A binder for this site on the CENP-V/GFA domain-containing protein from Caulobacterales faced a mixed chemical problem. It had to cover nonpolar side chains displayed on the target's strands while giving the charged and polar groups around them partners to replace the water they lost.

Target sequence: MATHQGGCQCGQVRYTVEVELDNLITCNCSRCGKLGSILAFAPASAFTLQQGGEALTEYRFNTHKISHLFCQTCGIESFGRGVGPGGAEMAAINVRCLDDVDVFALKPHQFDGKSR

Starting nanobody (VHH): DVQLVESGGGLVQAGGSLRVSCAASGRTSSIKAMGWFRQAPGKEREFVAAIYTSYPESYYADSVKGRFTISRDSAKNTVYLQMNSLKPEDTAVYYCAADKYLFGLSSGDPKDVDYWGQGTQVTVSS

Predicted complex (target, then binder):
Amino acid sequence: MATHQGGCQCGQVRYTVEVELDNLITCNCSRCGKLGSILAFAPASAFTLQQGGEALTEYRFNTHKISHLFCQTCGIESFGRGVGPGGAEMAAINVRCLDDVDVFALKPHQFDGKSR
Amino acid sequence: DVQLVESGGGLVQAGGSLRVSCAASGRTSSIKAMGWFRQAPGKEREFVAAIYTSYPESYYADSVKGRFTISRDSAKNTVYLQMNSLKPEDTAVYYCAADKYLFGLSSGDPKDVDYWGQGTQVTVSS
């Protein structure tokens, strides 16, 4: 388990997250397919927003399972949030936005979100 | 691939206790969460509890909170559900579930779960 730092392009949104980068997905749903995000998931307790909460704009669509959060200045969605029954709070990490990641080395699994 | 095998179901009196277990085999290194759903006759499969493989958190449906405890033996890739203070309403087939991406079990939606066991019957008599 490694701790990663990440955020948006302009630097206003910054966070740390403890997450493994071994089970990554790309999703073909209407937003994720256009965004091109590569996702890993962690419980909210493993995620710490260090700054820029006030710079985030929230977007929800579909079943409201994931709150999409993007920087109002540079437009980058560096993470999202979700909550399920039983109170399981999650962070959806756009691993393209992590500081120590070689984006060209990522090997995401294709997830068929359209069929869901 | 991953296979899940439940055991430990049975008949128990109301107020009693029972422990069910689920052993995972195959490509278990891909599993990020394990947990339990249940399905009573004529009802939809519903979330019971989940535990993560790499994080300390456990989560419970409100209906079982305080009565059920999920635990994991990482060396054996086995999860346990300790069910105390059982009620007739807990009667159901209990299904082990596992997830590669965490979000399936965290969502509580059976459609988001990657792997299922065959189920074990728990019957609570009054």
């Amino acid at each position: 388990m490694a701790t990663h730092q990440g955020g948006c392009q302009c630097g206003q949104v910054r966070y740390t997250v403890e997450v493994e980068l071994d089970n990554l997905i790309t999703c073909n749903c209407s937003r994720c397919g256009k965004l091109g995000s590569i996702l890993a998931f962690a419980p909210a307790s493993a995620f710490t927003l260090q700054q820029g909460g006030e710079a985030l704009t929230e977007y929800r669509f579909n079943t409201h399972k994931i709150s999409h959060l993007f920087c109002q200045t540079c437009g980058i969605e560096s993470f999202g949030r979700g909550v399920g029954p039983g109170g399981a709070e999650m962070a959806a990490i756009n691993v393209r936005c992590l500081d120590d990641v070689d984006v060209f080395a990522l090997k995401p699994h294709q997830f068929d979100g359209k069929s869901r | 691939d991953v296979q899940l095998v439940e055991s430990g179901g049975g008949l128990v009196q109301a107020g009693g206790s029972l422990r069910v277990s689920c052993a995972a085999s195959g490509r278990t290194s891909s599993i990020k969460a394990m947990g339990w759903f249940r399905q009573a006759p004529g009802k939809e499969r519903e979330f019971v509890a989940a535990i993560y493989t790499s994080y300390p958190e456990s989560y419970y449906a409100d209906s079982v909170k305080g009565r059920f405890t999920i635990s994991r033996d990482s060396a054996k890739n086995t999860v346990y559900l300790q069910m105390n203070s059982l009620k007739p309403e807990d009667t159901a087939v209990y299904y082990c579930a596992a997830d590669k991406y965490l979000f399936g079990l965290s969502s509580g939606d059976p459609k988001d779960v990657d792997y299922w066991g065959q189920g074990t019957q728990v019957t609570v008599s009054s």

Residues are numbered sequentially along each chain, not by an antibody scheme. At the start, the binder's CDR1 met target D22 and N23, CDR2 gathered around target P43, and CDR3 stretched across target I25, F41, M90 and F111. All structures and binding outcomes here were predicted by computer, and none was measured. Each variant carried one substitution and was compared with the working design, the best one up to that point.

## Variant 1: Y55F

Binder Y55, in CDR2, lay against target M1, A42, P43 and A46 and hydrogen-bonded to the backbone of target E18. Y55F, which removed only its hydroxyl, was predicted to destabilize the complex greatly. The phenylalanine still touched M1, P43 and A46, but the hydrogen bond and the A42 contact were gone. The hydroxyl probably both satisfied a backbone polar group and held the ring in place.

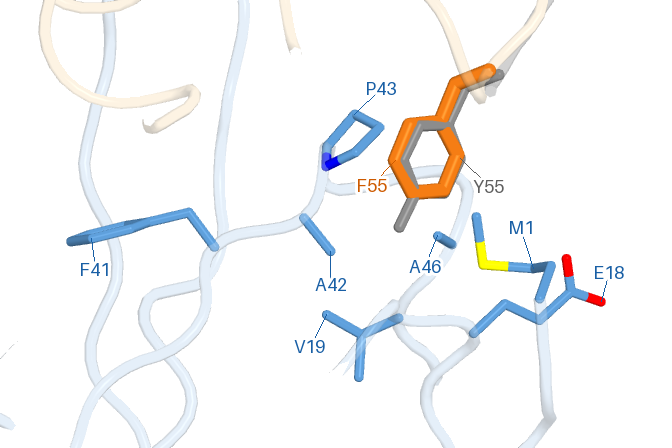
Y55F, with the old side chain in gray, the new one in orange, and target residues including M1, E18, P43 and A46 in blue. Dashes in these pictures mark polar contacts in a single prediction; the description keeps to bonds found in a majority of the models.

## Variant 2: Y55E

Y55E exchanged the same tyrosine, with its ring on target P43, for a flexible acid. Severe destabilization was predicted, and the binder could not be placed reliably. A carboxylate was likely a poor match for a largely nonpolar patch beside the acidic target E18.

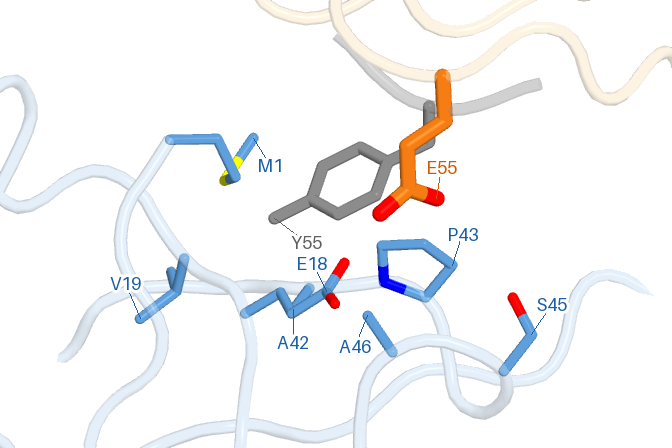
Y55E overlaid on the working design's pose, near target M1, E18, P43 and A46.

## Variant 3: Y52R

Binder Y52, also in CDR2, rested on target P43. Substituting arginine was predicted to make the complex far less stable. No dependable binding geometry emerged, so the new contacts were unknown. Aromatic rings stack well against proline, and a mobile, charged side chain may have been unable to provide that fit.

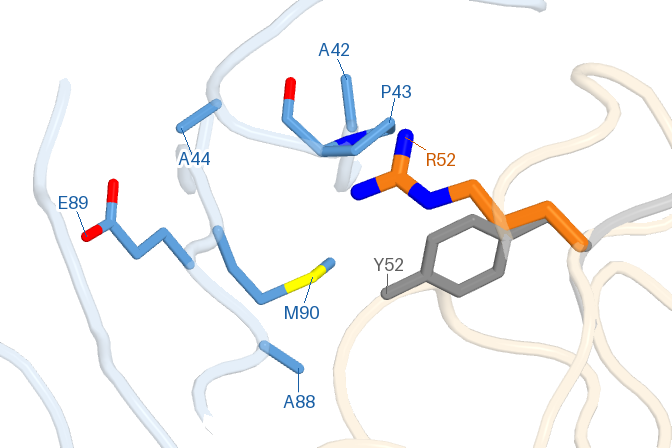
Y52R superimposed on the working design's pose, with target A42, P43, E89 and M90.

## Variant 4: F103G

In CDR3, binder F103 touched the rings of target F41 and F111. F103G was predicted to destabilize the complex sharply and left the binder's position uncertain. Glycine offers no side chain to bury and loosens the backbone, so the substitution probably uncovered hydrophobic surface while making the loop harder to order.

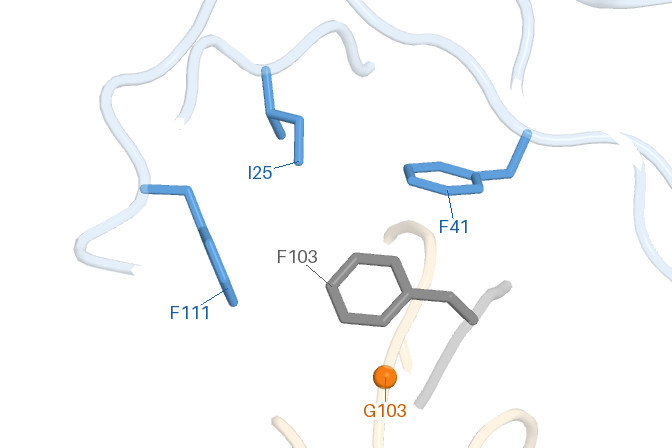
F103G laid onto the working design's pose, beside target I25, F41 and F111.

## Variant 5: L102W

The neighboring CDR3 residue, L102, leaned on target F41. Enlarging it to tryptophan was predicted to destabilize the complex. Yet the indole reached target F41, A42, P43 and M90, and binder Y101 gained a contact with target H109. These added contacts did not explain the result, although fitting so large a ring here may have strained the loop.

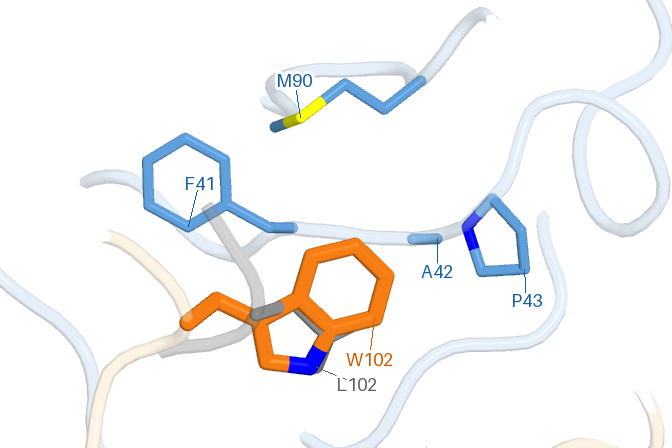
L102W with target F41, A42, P43 and M90.

## Variant 6: Y55N

Y55N put a short amide in place of the CDR2 tyrosine that reached past target P43 to the E18 backbone. The predicted destabilization was large, with no trustworthy arrangement of the two proteins. Asparagine can form hydrogen bonds, but it presumably lacked the reach and the nonpolar face of tyrosine.

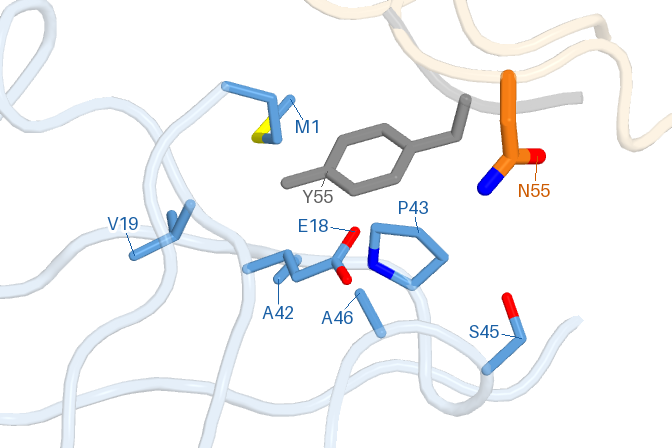
Y55N among target M1, E18, A42, P43 and A46.

## Variant 7: Y55S

Y55S kept a hydroxyl at this binder position but removed the ring that lay against target M1, A42, P43 and A46. The complex was predicted to be strongly destabilized, and its structure could not be modelled with confidence. A hydroxyl alone seemed insufficient, probably because serine holds it too close to the binder's own backbone.

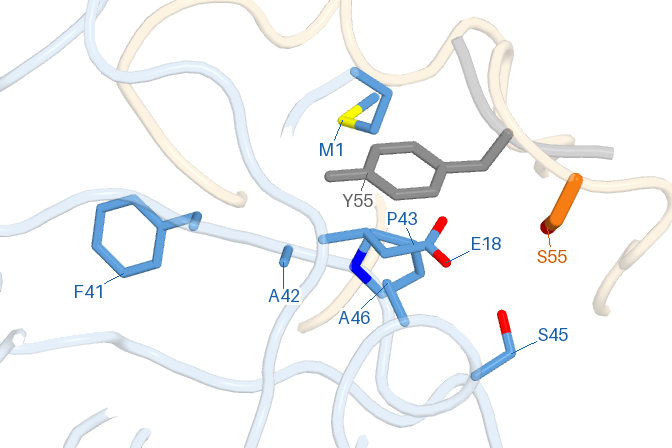
Y55S near target M1, E18, P43 and S45.

## Variant 8: S106T

Binder S106, in CDR3, sat against target M90, and S106T added a methyl group to it. This substitution was predicted to stabilize the complex, and it entered the working design.

Threonine kept the M90 contact. Elsewhere, binder framework residue K65 gained a hydrogen bond to the backbone of target G86, and binder F103 traded contact with target F111 for target I66. The methyl may have suited the nonpolar methionine, or threonine's branching may have restricted the loop and shifted how the binder sat.

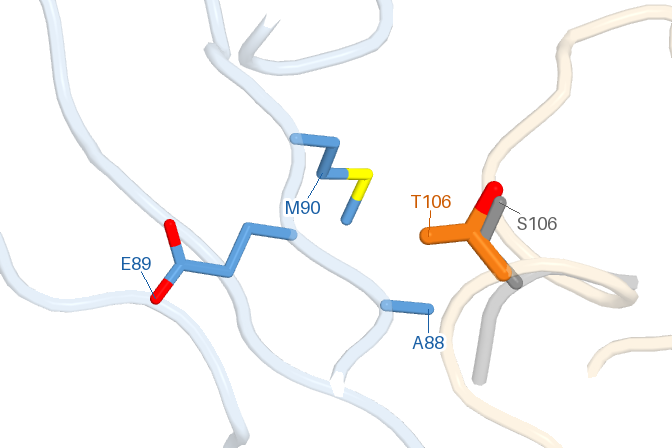
S106T beside target A88, E89 and M90.

## Variant 9: D114W

In the updated working design, CDR3 residue D114 formed a salt bridge with target R116. A less stable complex was predicted when tryptophan replaced it. W114 gave up the bridge and settled against target F111, while binder S54 gained a hydrogen bond to target E20 and binder K111 a backbone hydrogen bond to R116. These gains apparently did not repay the loss of a charge pair.

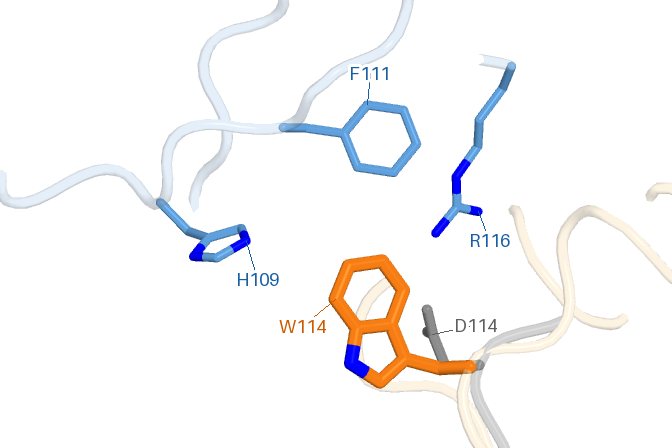
D114W with target H109, F111 and R116.

## Variant 10: Y55L

Y55L placed a branched hydrocarbon where the binder's tyrosine had covered target P43 and bonded to the E18 backbone. It was predicted to destabilize the complex heavily, and no reliable pose was found. Hydrophobicity alone seemed inadequate, since leucine supplies neither a flat ring nor a polar tip.

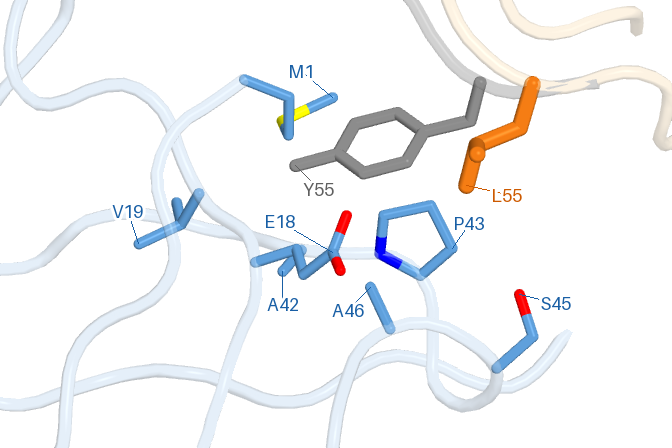
Y55L near target M1, E18, P43, S45 and A46.

## Variant 11: Y52W

Y52W enlarged the CDR2 ring that rested on target P43. The prediction was a more stable complex, and the substitution joined S106T in the working design.

W52 spanned target F41, A42, P43 and M90. Binder Y55 added packing against target E18, and binder Y59 against target P85 and M90. In exchange, binder F103 lost contact with target I66 and M90, and binder D109 lost its salt bridge to target K65. The broad indole probably covered this nonpolar patch more completely than tyrosine had. Tryptophan at binder position 102 had touched the same residues with the opposite outcome, suggesting that the position from which a ring approached mattered.

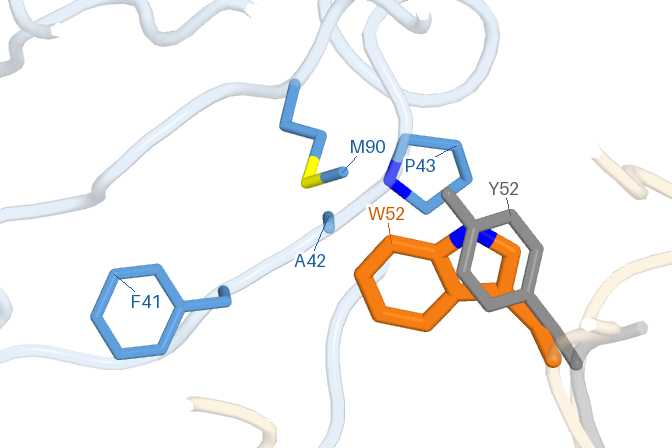
Y52W with target F41, A42, P43 and M90.

## Variant 12: S107D

CDR3 residue S107 only grazed target P85. Changing it to aspartate left predicted stability essentially unchanged, and the substitution was not kept. D107 did meet target K65 and form a salt bridge, but the cost of drawing both charges out of water may have cancelled their attraction.

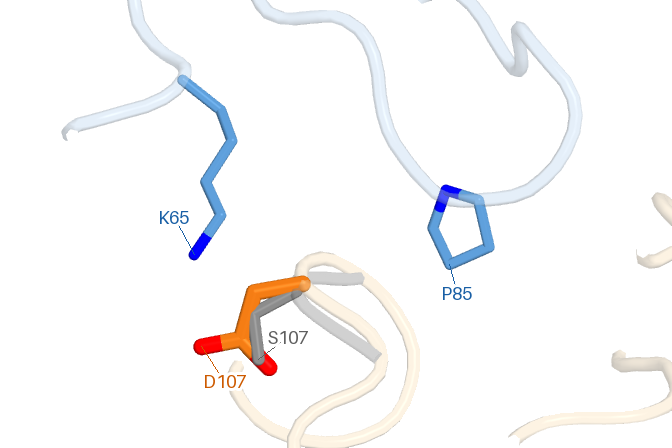
S107D beside target K65 and P85.

## Variant 13: Y55L alongside W52

With W52 in place, binder Y55 touched target M1, E18, A42, P43 and A46 and retained its hydrogen bond. In this setting, Y55L was again predicted to destabilize the complex greatly. Leucine reached only P43, and binder W52 and Y59 both lost contact with target M90. The tyrosine therefore appeared to help seat the rest of CDR2 as well.

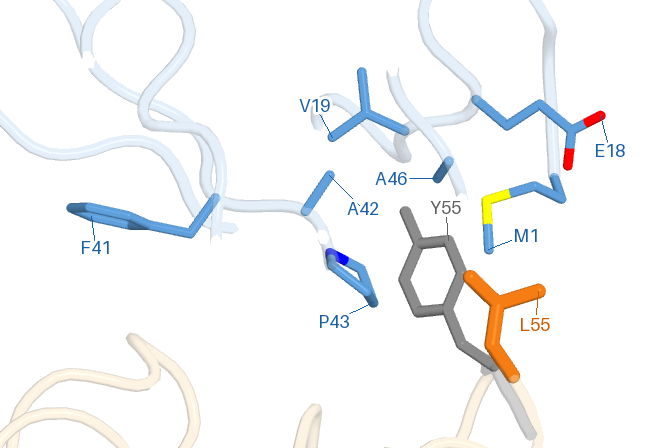
Y55L among target M1, E18, F41, A42, P43 and A46.

## Variant 14: L105W

Binder L105, in CDR3, made only glancing contact with target P85. Tryptophan here was predicted neither to stabilize nor to destabilize the complex appreciably, so leucine stayed. W105 merely brushed target G84 and P85. Binder T106 gained packing on target F41, and binder D112 on target R116, but binder Y59 left target P85 and M90, and binder K65 lost its bond to target G86. The gains and losses plausibly offset each other.

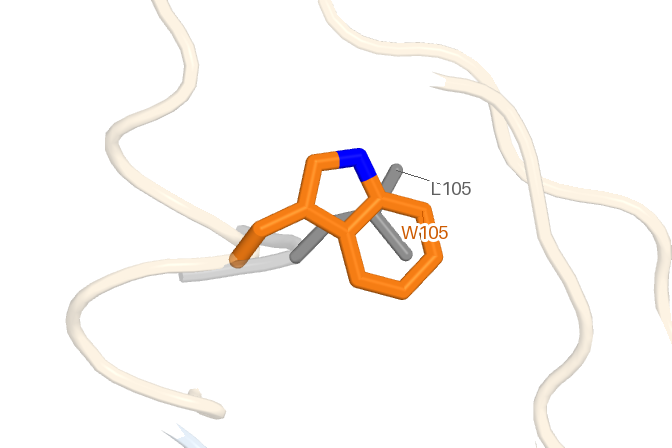
L105W, with no target residue close enough to be drawn.

## Variant 15: Y101F

Y101F removed the hydroxyl from a CDR3 tyrosine lying against target N23, I25 and H109. Predicted stability stayed about the same, and the working design kept its tyrosine. F101 touched the same residues, so the ring seemed to do the work here. By contrast, the same substitution at binder position 55 had removed a hydrogen bond to the target.

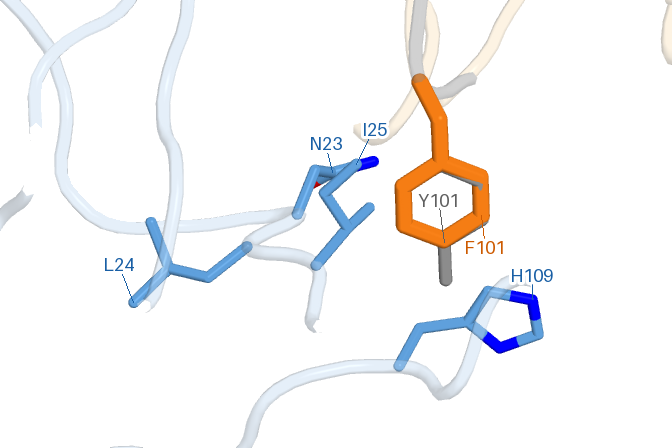
Y101F with target N23, L24, I25 and H109.

## Variant 16: F103I

Binder F103 now contacted target I25, F41 and F111, and F103I replaced its ring with a smaller, branched side chain. The substitution was predicted to stabilize the complex and was carried forward.

I103 kept I25 and F111 but no longer touched F41, so the contacts alone did not explain the gain. With binder W52 and L102 covering F41, isoleucine may have fitted the remaining space better or stiffened the loop. Taken with the glycine variant, this suggested a need for nonpolar bulk that did not have to be aromatic.

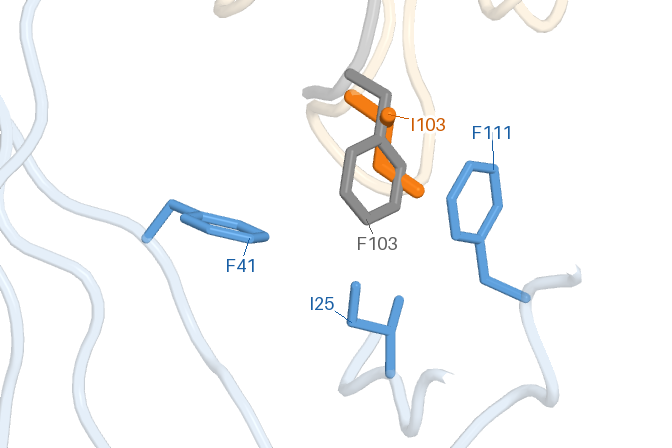
F103I beside target I25, F41 and F111.

## The resulting design

The best design overall combined Y52W, F103I and S106T, and was predicted to form a far more stable complex than the starting nanobody, with a confidently modelled interface.

Final sequence: DVQLVESGGGLVQAGGSLRVSCAASGRTSSIKAMGWFRQAPGKEREFVAAIWTSYPESYYADSVKGRFTISRDSAKNTVYLQMNSLKPEDTAVYYCAADKYLIGLTSGDPKDVDYWGQGTQVTVSS

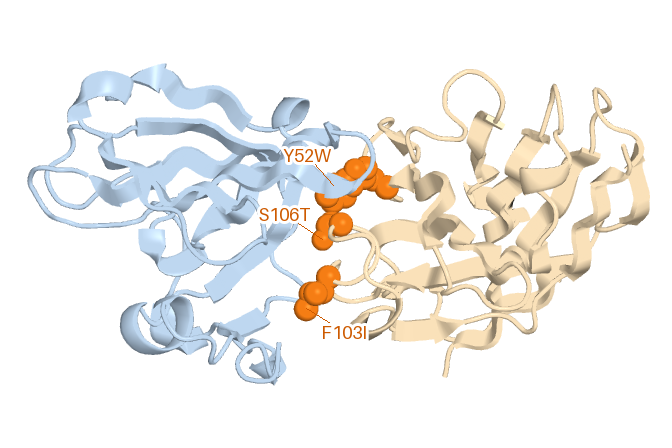
The whole final complex, with the target in pale blue, the binder in pale orange, and the Y52W, F103I and S106T side chains as orange spheres.

## What the target wanted

The predictions favored aromatic residues in CDR2 around target P43: tryptophan at binder position 52 to span F41 and M90, and tyrosine at 55 to combine ring packing with a hydrogen bond to the E18 backbone. In CDR3 they favored moderate sizes, with leucine at 102 on target F41, isoleucine at 103 on I25 and F111, and threonine at 106 on M90. Either tyrosine or phenylalanine served at 101. Around this core, the final model paired binder K32 with target E20 and D22, binder E57 with target S45, and binder D112 with target R116, though these positions were never varied.

The predictions disfavored every tested replacement of binder Y55, along with arginine at 52, glycine at 103, and tryptophan in place of L102 or the acidic D114. At the margin of the site, extra bulk at binder position 105 or a new salt bridge from 107 brought no predicted benefit.